# Changing a minibinder against 2-C-methyl-D-erythritol 2,4-cyclodiphosphate synthase

The target was 2-C-methyl-D-erythritol 2,4-cyclodiphosphate synthase.

Target sequence: MRIGHGFDVHAFGGEGPIIIGGVRIPYEKGLLAHSDGDVALHALTDALLGAAALGDIGKLFPDTDPAFKGADSRELLREAWRRIQAKGYTLGNVDVTIIAQAPKMLPHIPQMRVFIAEDLGCHMDDVNVKATTTEKLGFTGRGEGIACEAVALLIKATK

Starting binder: GLEDLSKEERLEVFLDFFGYTLEQVRKHPKLYREIVETYRDIKPFYSEELNRLFDETIEEVER

A model of the two together, with the target as the first chain:
């Protein structure tokens, strides 16, 4: 079995909505990014790639690669997963932690789990998403941005 | 119970469930509409009782 960890942060800026876990969440601010700014899916993609020793999202999908120009973070997640499966891995489980003072994540978590399970081709029971504040401490507590961590477990398929 | 709350208090409960304040929606006029649209997309994940209460609240506000 193999583990991977991912971490991503984006600052607030511009107008909402934000995209987290594939879900559009209303907010007065957006997230600053070259992509859709989906910190949860970016962290998750990095965790999966890390577990497979395939680097990170930036290595697989450089901003300069026209093949993925305009792709949203769910498309990048699915492509990363396809490559991981091609290496002979199957999914164990994933666990995602969203760190944000606002907006509230809890109401949207069921839909995030559905999207992630669809993209990974797995049961909902293999996908956990949770959220926490930092009690108004630090950059997340000051409402300056959103951070996300993810952990992934891969199982090597038997041939 | 929720039947004891004013119209404005019921709206605050709905907004608070999604993590918003009345001040936010007053300051950002399009935000309320976006919250309602989002709720309608994800309401299948909630109980019928909760959805009925929220639908009634939205209906009152838009009346």
């Amino acid at each position: 079995m193999r583990i991977g960890h991912g971490f991503d942060v984006h600052a607030f800026g511009g107008e909402g909505p934000i995209i987290i876990g594939g879900v559009r969440i209303p907010y007065e601010k957006g997230l600053l990014a070259h992509s859709d700014g989906d910190v949860a899916l970016h962290a998750l993609t990095d965790a999966l790639l890390g577990a497979a020793a395939l680097g990170d999202i930036g290595k697989l999908f450089p901003d300069t690669d026209p093949a993925f120009k305009g792709a949203d973070s769910r498309e990048l997640l699915r492509e990363a997963w396809r490559r991981i499966q091609a290496k002979g891995y199957t999914l164990g489980n994933v666990d995602v932690t969203i760190i944000a003072q606002a907006p509230k994540m809890l109401p949207h978590i069921p839909q995030m789990r559905v999207f992630i399970a669809e993209d990974l081709g797995c049961h909902m029971d293999d996908v956990n998403v949770k959220a926490t504040t930092t009690e108004k401490l630090g950059f997340t507590g000051r409402g300056e941005g959103i951070a996300c961590e993810a952990v992934a477990l891969l199982i090597k398929a038997t041939k | 119970g929720l039947e004891d709350l004013s119209k404005e208090e019921r709206l605050e409960v709905f907004l608070d469930f999604f993590g918003y304040t009345l001040e936010q929606v007053r300051k950002h006029p399009k935000l309320y509409r976006e919250i309602v649209e989002t709720y309608r997309d994800i309401k299948p994940f909630y109980s019928e009782e909760l959805n009925r209460l929220f639908d009634e609240t939205i209906e009152e506000v838009e009346r």

Every structure here, and every verdict on whether binding rose, fell or held, was computed rather than measured.

## Binder helices 1 and 3 and the loop at Y20

Our first candidate combined F18H in helix 1 with F45L in helix 3, and showed essentially unchanged predicted binding. One phenylalanine became more polar and the other smaller. Neither this candidate nor the starting design could be placed reliably on the target, so the starting design remained the parent, the best design so far.

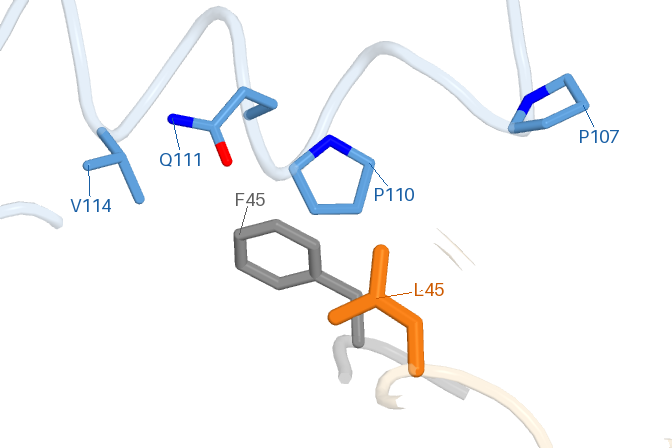
F45L near target P107, P110, Q111 and V114, with the old side chain gray, the new one orange and target residues blue. Here and below, any dashes link polar atoms that lie close in one sampled model; a bond that most other predictions lack is treated as absent in the text.

D16E with F17V, both in helix 1: a worse binder, by prediction. An acid grew longer and an aromatic ring gave way to a small branched group, but without a trustworthy pose we had no contacts to explain the decline.

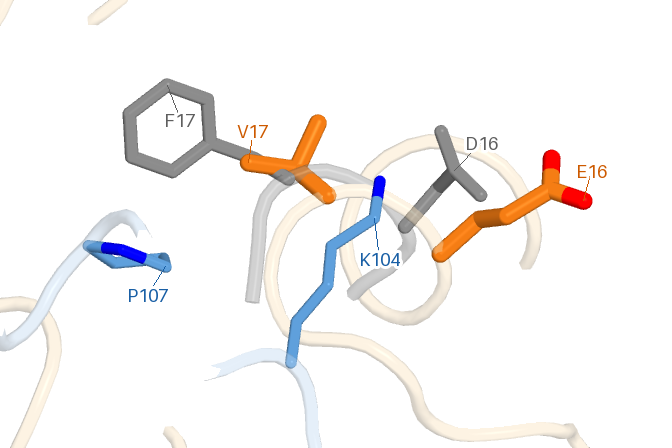
D16E and F17V near target K104 and P107.

Predicted binding after Y20W, in the loop following helix 1, was worse than the parent's. Tryptophan is bulkier and lacks tyrosine's hydroxyl; with the pose still uncertain, we could not tell whether either mattered.

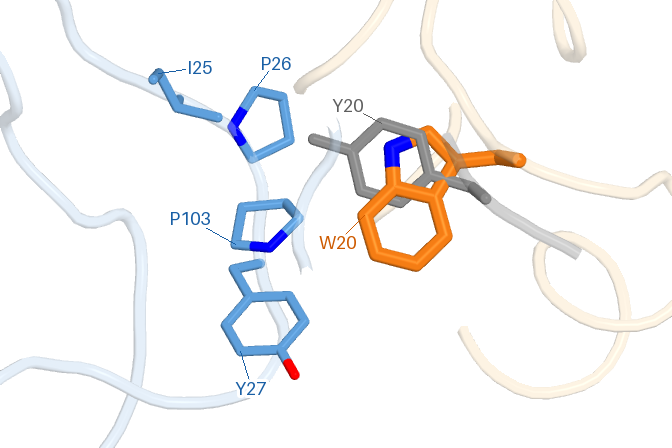
Y20W near target I25, P26, Y27 and P103.

## Across the binder's helices

The candidate carrying E34Q in helix 3 and E60L in helix 4 showed improved predicted binding and became the parent. Now a reliable pose emerged, with binder Q34 resting against target P26 and binder L60 making no lasting contact. A neutral amide may suit that nonpolar proline better than a charge did, although the two changes were never separated.

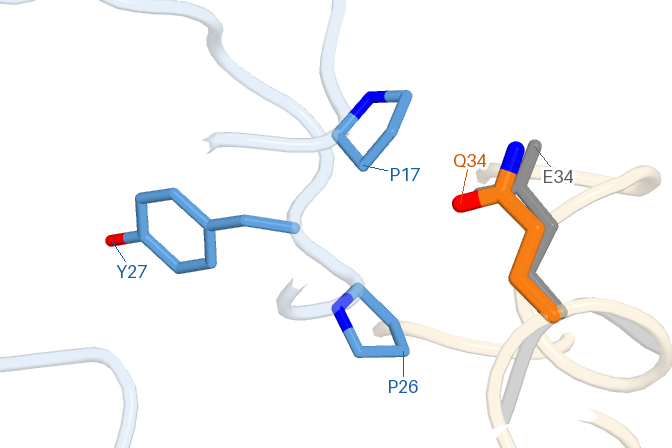
E34Q near target P17, P26 and Y27.

F17M, in helix 1: a much worse binder in the model. The parent's F17 had a backbone hydrogen bond to target K104, and the candidate had no dependable pose. Methionine has the same backbone, so that bond alone did not explain the loss; perhaps the ring helped hold the helix in position.

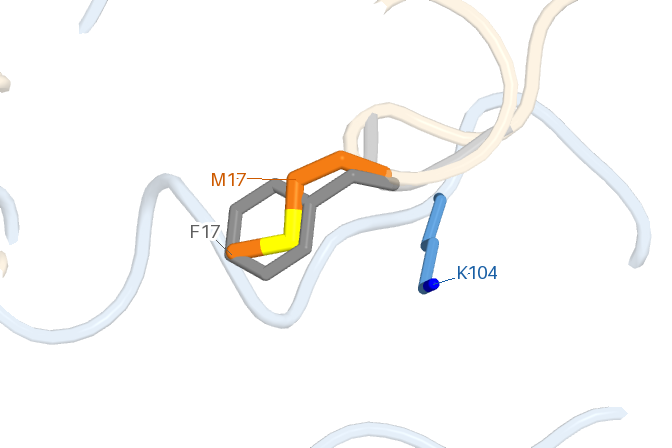
F17M near target K104.

After Q24S, in helix 2, computed binding was far worse than the parent's. Binder Q24 had hydrogen-bonded to target E28, and with serine the docking became uncertain. The shorter side chain may have been unable to reach that acid.

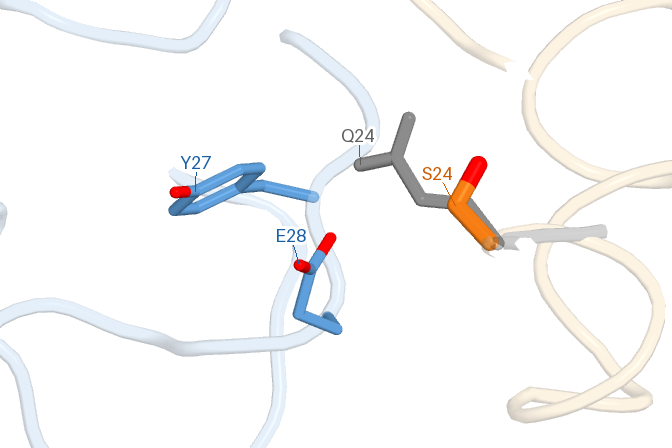
Q24S near target Y27 and E28.

The I42V candidate showed sharply reduced predicted binding. From helix 3, binder I42 had leaned on P107 and Q111 in a helical stretch of the target. Valine is only one carbon smaller, yet the pose was no longer secure, suggesting that a close fit mattered here.

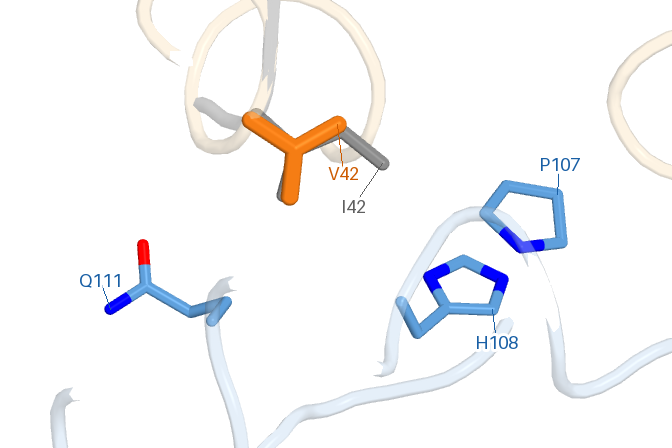
I42V near target P107, H108 and Q111.

F17I with F45L: a far poorer binder, as modelled. In the parent, F17 bonded through its backbone to target K104, while F45 lay across target P110, Q111 and V114. With both rings replaced, no clear pose remained. Since altering position 17 alone had already been costly, we could not assign the loss to L45.

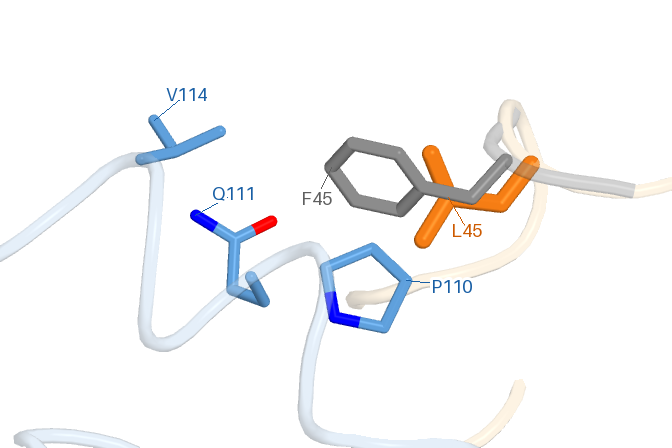
F45L near target P110, Q111 and V114.

Predicted binding after F17P and I42M fell far below the parent's. These positions had met target K104 and target P107 and Q111, respectively, and the candidate could not be placed with confidence. Proline tends to disrupt helices and methionine lacks isoleucine's branched shape, so either could have been responsible.

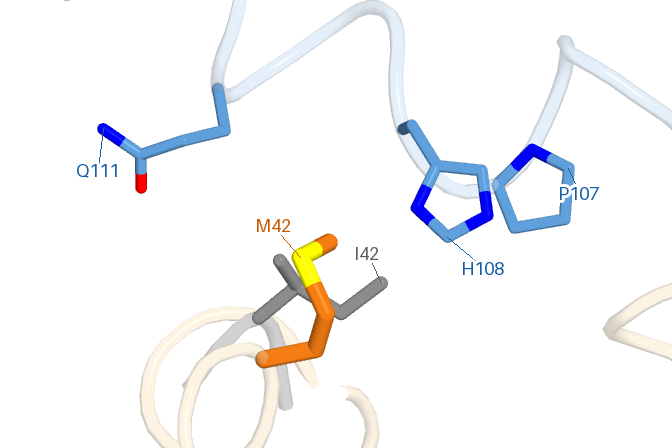
I42M near target P107, H108 and Q111.

## Facing the target's loops

The candidate with Y20E and L31Y showed greatly reduced predicted binding. Binder Y20 had both covered target P26 and hydrogen-bonded to its backbone, while binder L31, in helix 3, nestled against target P26 and Y27. No reliable pose survived. A charge beside that nonpolar patch, or crowding by the new tyrosine, might account for it.

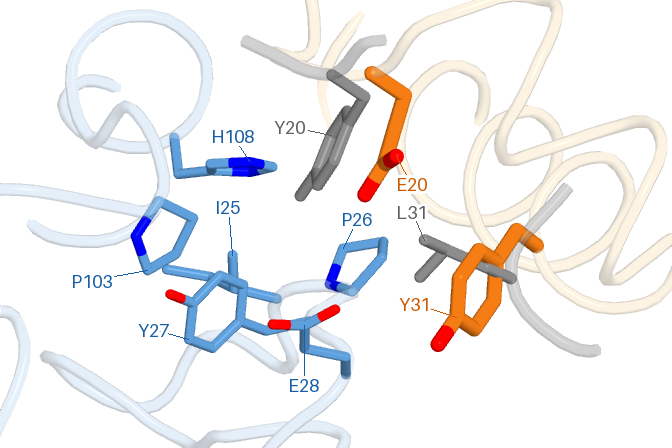
Y20E and L31Y near target I25, P26, Y27 and E28.

F17L with G19E: a much weaker binder, by computation. Binder F17 had its backbone bond to target K104, and G19, in the adjoining loop, only grazed that lysine. A glutamate might have paired with it, but no convincing pose appeared. Losing the ring, glycine's flexibility, or both may have been the cost.

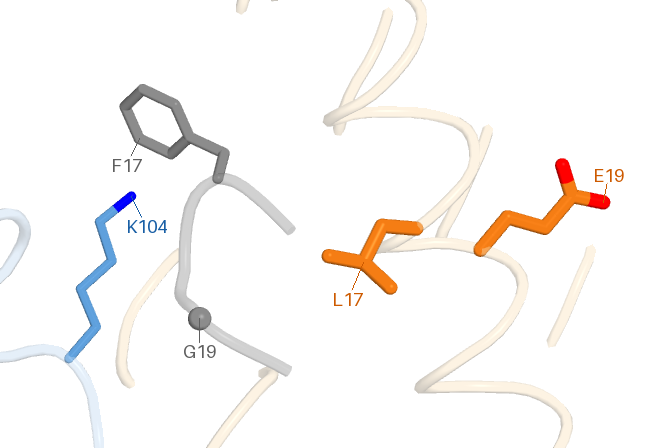
F17L and G19E near target K104, with the variant laid onto the earlier design's pose.

Modelled binding after F17M and F18Y was far worse than the parent's. Beside F17 and its bond to target K104, binder F18 had pressed against target P107; the candidate's placement was uncertain. F17M had done comparable harm alone, so we learned little about the added hydroxyl at position 18.

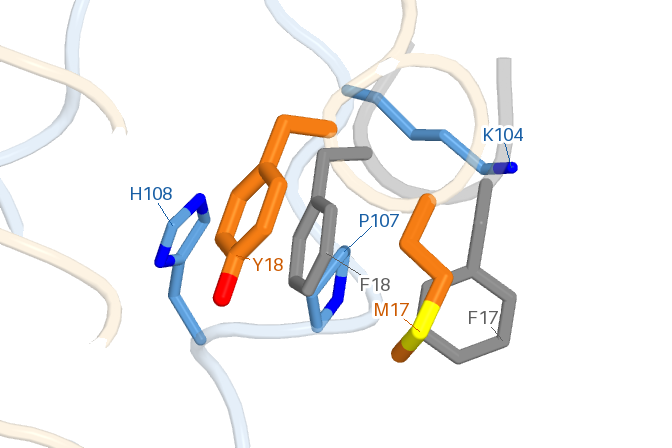
F17M and F18Y near target K104, P107 and H108.

The L31A candidate showed a steep drop in predicted binding. Alanine's methyl group probably could not fill the space leucine had occupied against target P26 and Y27, and the pose became unreliable. Together with the earlier tyrosine, this hinted that a medium-sized nonpolar side chain suited the spot.

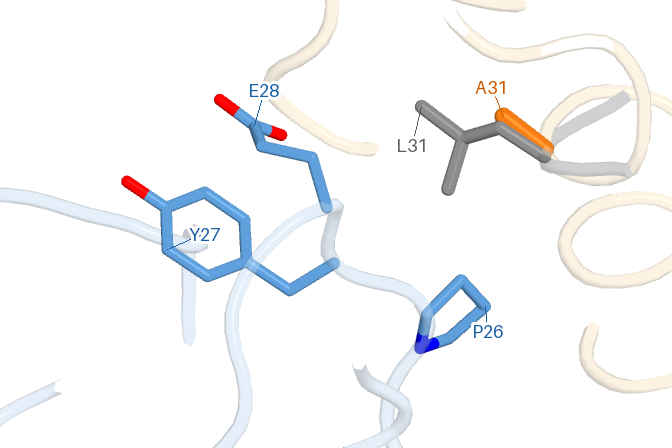
L31A near target P26, Y27 and E28, with the variant laid onto the earlier design's pose.

Y20D: a far worse binder, according to the prediction. Tyrosine's packing and hydrogen bond at target P26 gave way to an uncertain pose. Aspartate, like glutamate, offers no ring and cannot donate to a backbone carbonyl when charged. Tryptophan had also fared poorly, so tyrosine's particular shape and hydroxyl seemed to matter.

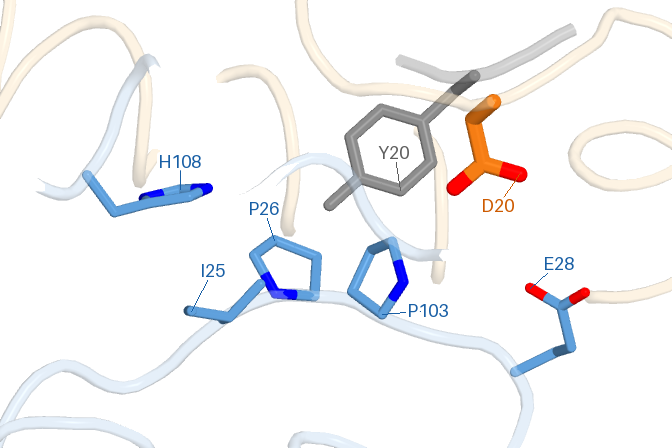
Y20D near target I25, P26, P103 and H108.

Predicted binding after Q34W and T38S, both in helix 3, was far better than the parent's, and this candidate became the new parent. Where glutamine had touched only target P26, binder W34 spread over target E15, G16, P17 and P26. Binder S38 kept threonine's contact with that same P26, while binder I42 lost touch with target Q111. The broad indole lying against glycine and proline was a plausible source of the gain, but neither change was tested alone.

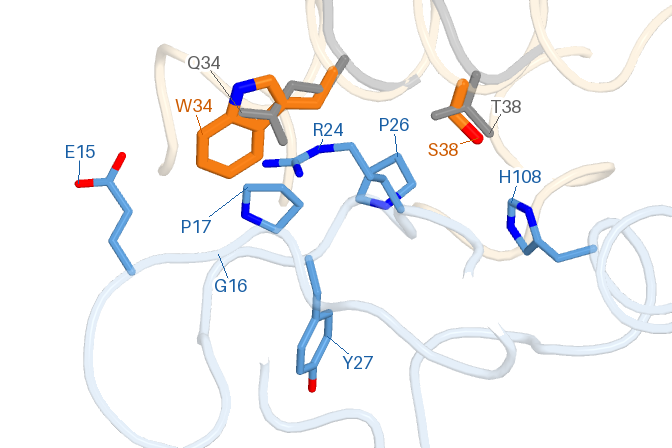
Q34W and T38S near target E15, G16, P17, R24, P26 and H108.

## Beside target P110 and Q111

The F45N candidate showed improved predicted binding and was carried forward. Phenylalanine, in helix 3, had covered target P110, Q111 and V114; asparagine kept P110, gave up V114 and hydrogen-bonded to Q111. Helix 1 also engaged more closely: binder D16 gained a backbone hydrogen bond to target K104, binder F17 met target P107, and binder F18 met target H108. The small amide may have let the binder settle differently. The bond from binder Q24 to target E28 disappeared, so it was evidently dispensable in this pose.

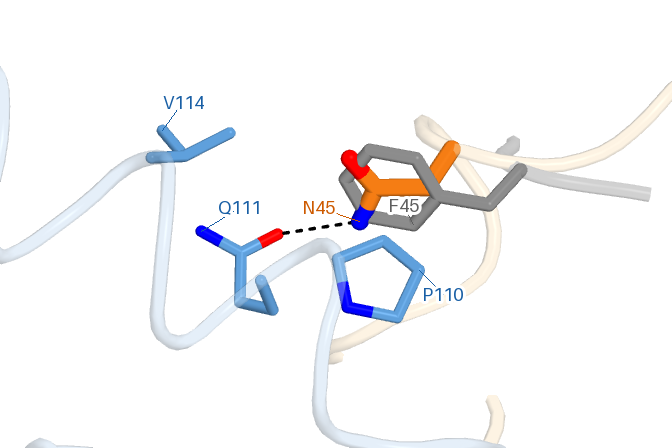
F45N near target P110, Q111 and V114.

N45L: a much worse binder in the calculation. Leucine touched target P107 and P110 but could not hydrogen-bond to Q111. The newly gained helix 1 contacts vanished, and binder Q24 rejoined target E28. Since leucine is close to asparagine in size, this suggested that the polar amide mattered, beyond simply being smaller than phenylalanine.

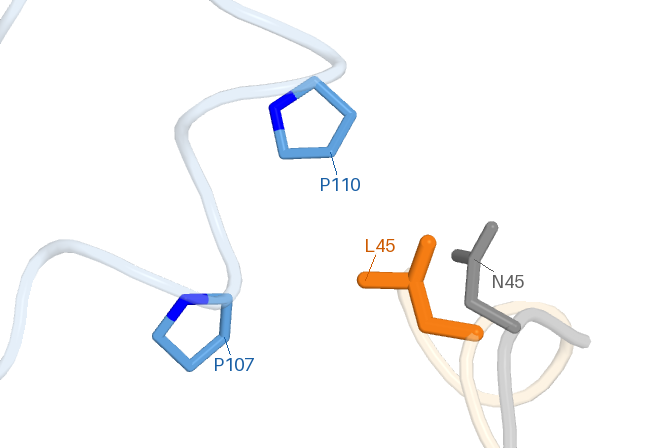
N45L near target P107 and P110, with the old binder laid onto the new pose.

## The whole interface

The best design was the F45N candidate, which differed from the start by E34W, T38S, F45N and E60L. It had a confidently modelled interface and far better predicted binding than the starting design.

Final binder: GLEDLSKEERLEVFLDFFGYTLEQVRKHPKLYRWIVESYRDIKPNYSEELNRLFDETIELVER

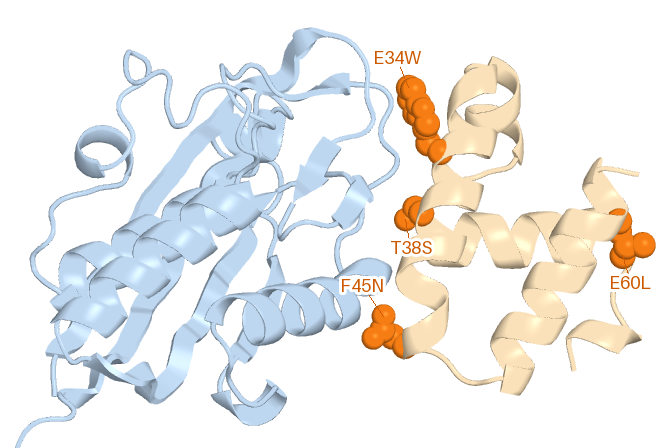
The whole final complex, with the target pale blue, the binder pale orange and side chains that differ from the start as orange spheres.

What did this target want? Around target P26, the predictions favored close, largely nonpolar packing: binder Y20 with its hydrogen bond, L31, I35, and a broad W34 reaching across target E15 to P17 and Y27. They also favored S38, introduced together with W34, which in the final model hydrogen-bonded to target H108 and the backbone of target R24.

Around target P107, they favored keeping binder F17 and I42, with F18 alongside, and placing an amide at position 45 to pair with target Q111. Salt bridges from binder K30 to target E15, and from binder E37 and D41 to target R24, completed the picture but were never tested.

The predictions argued against replacing F17, putting an acid or tryptophan at position 20, trimming L31 or I42, shortening Q24 to serine (at least in the earlier pose), and exchanging N45 for leucine. Overall, they favored well-fitted nonpolar side chains on the target's prolines, with hydrogen-bonding groups where a polar partner lay within reach.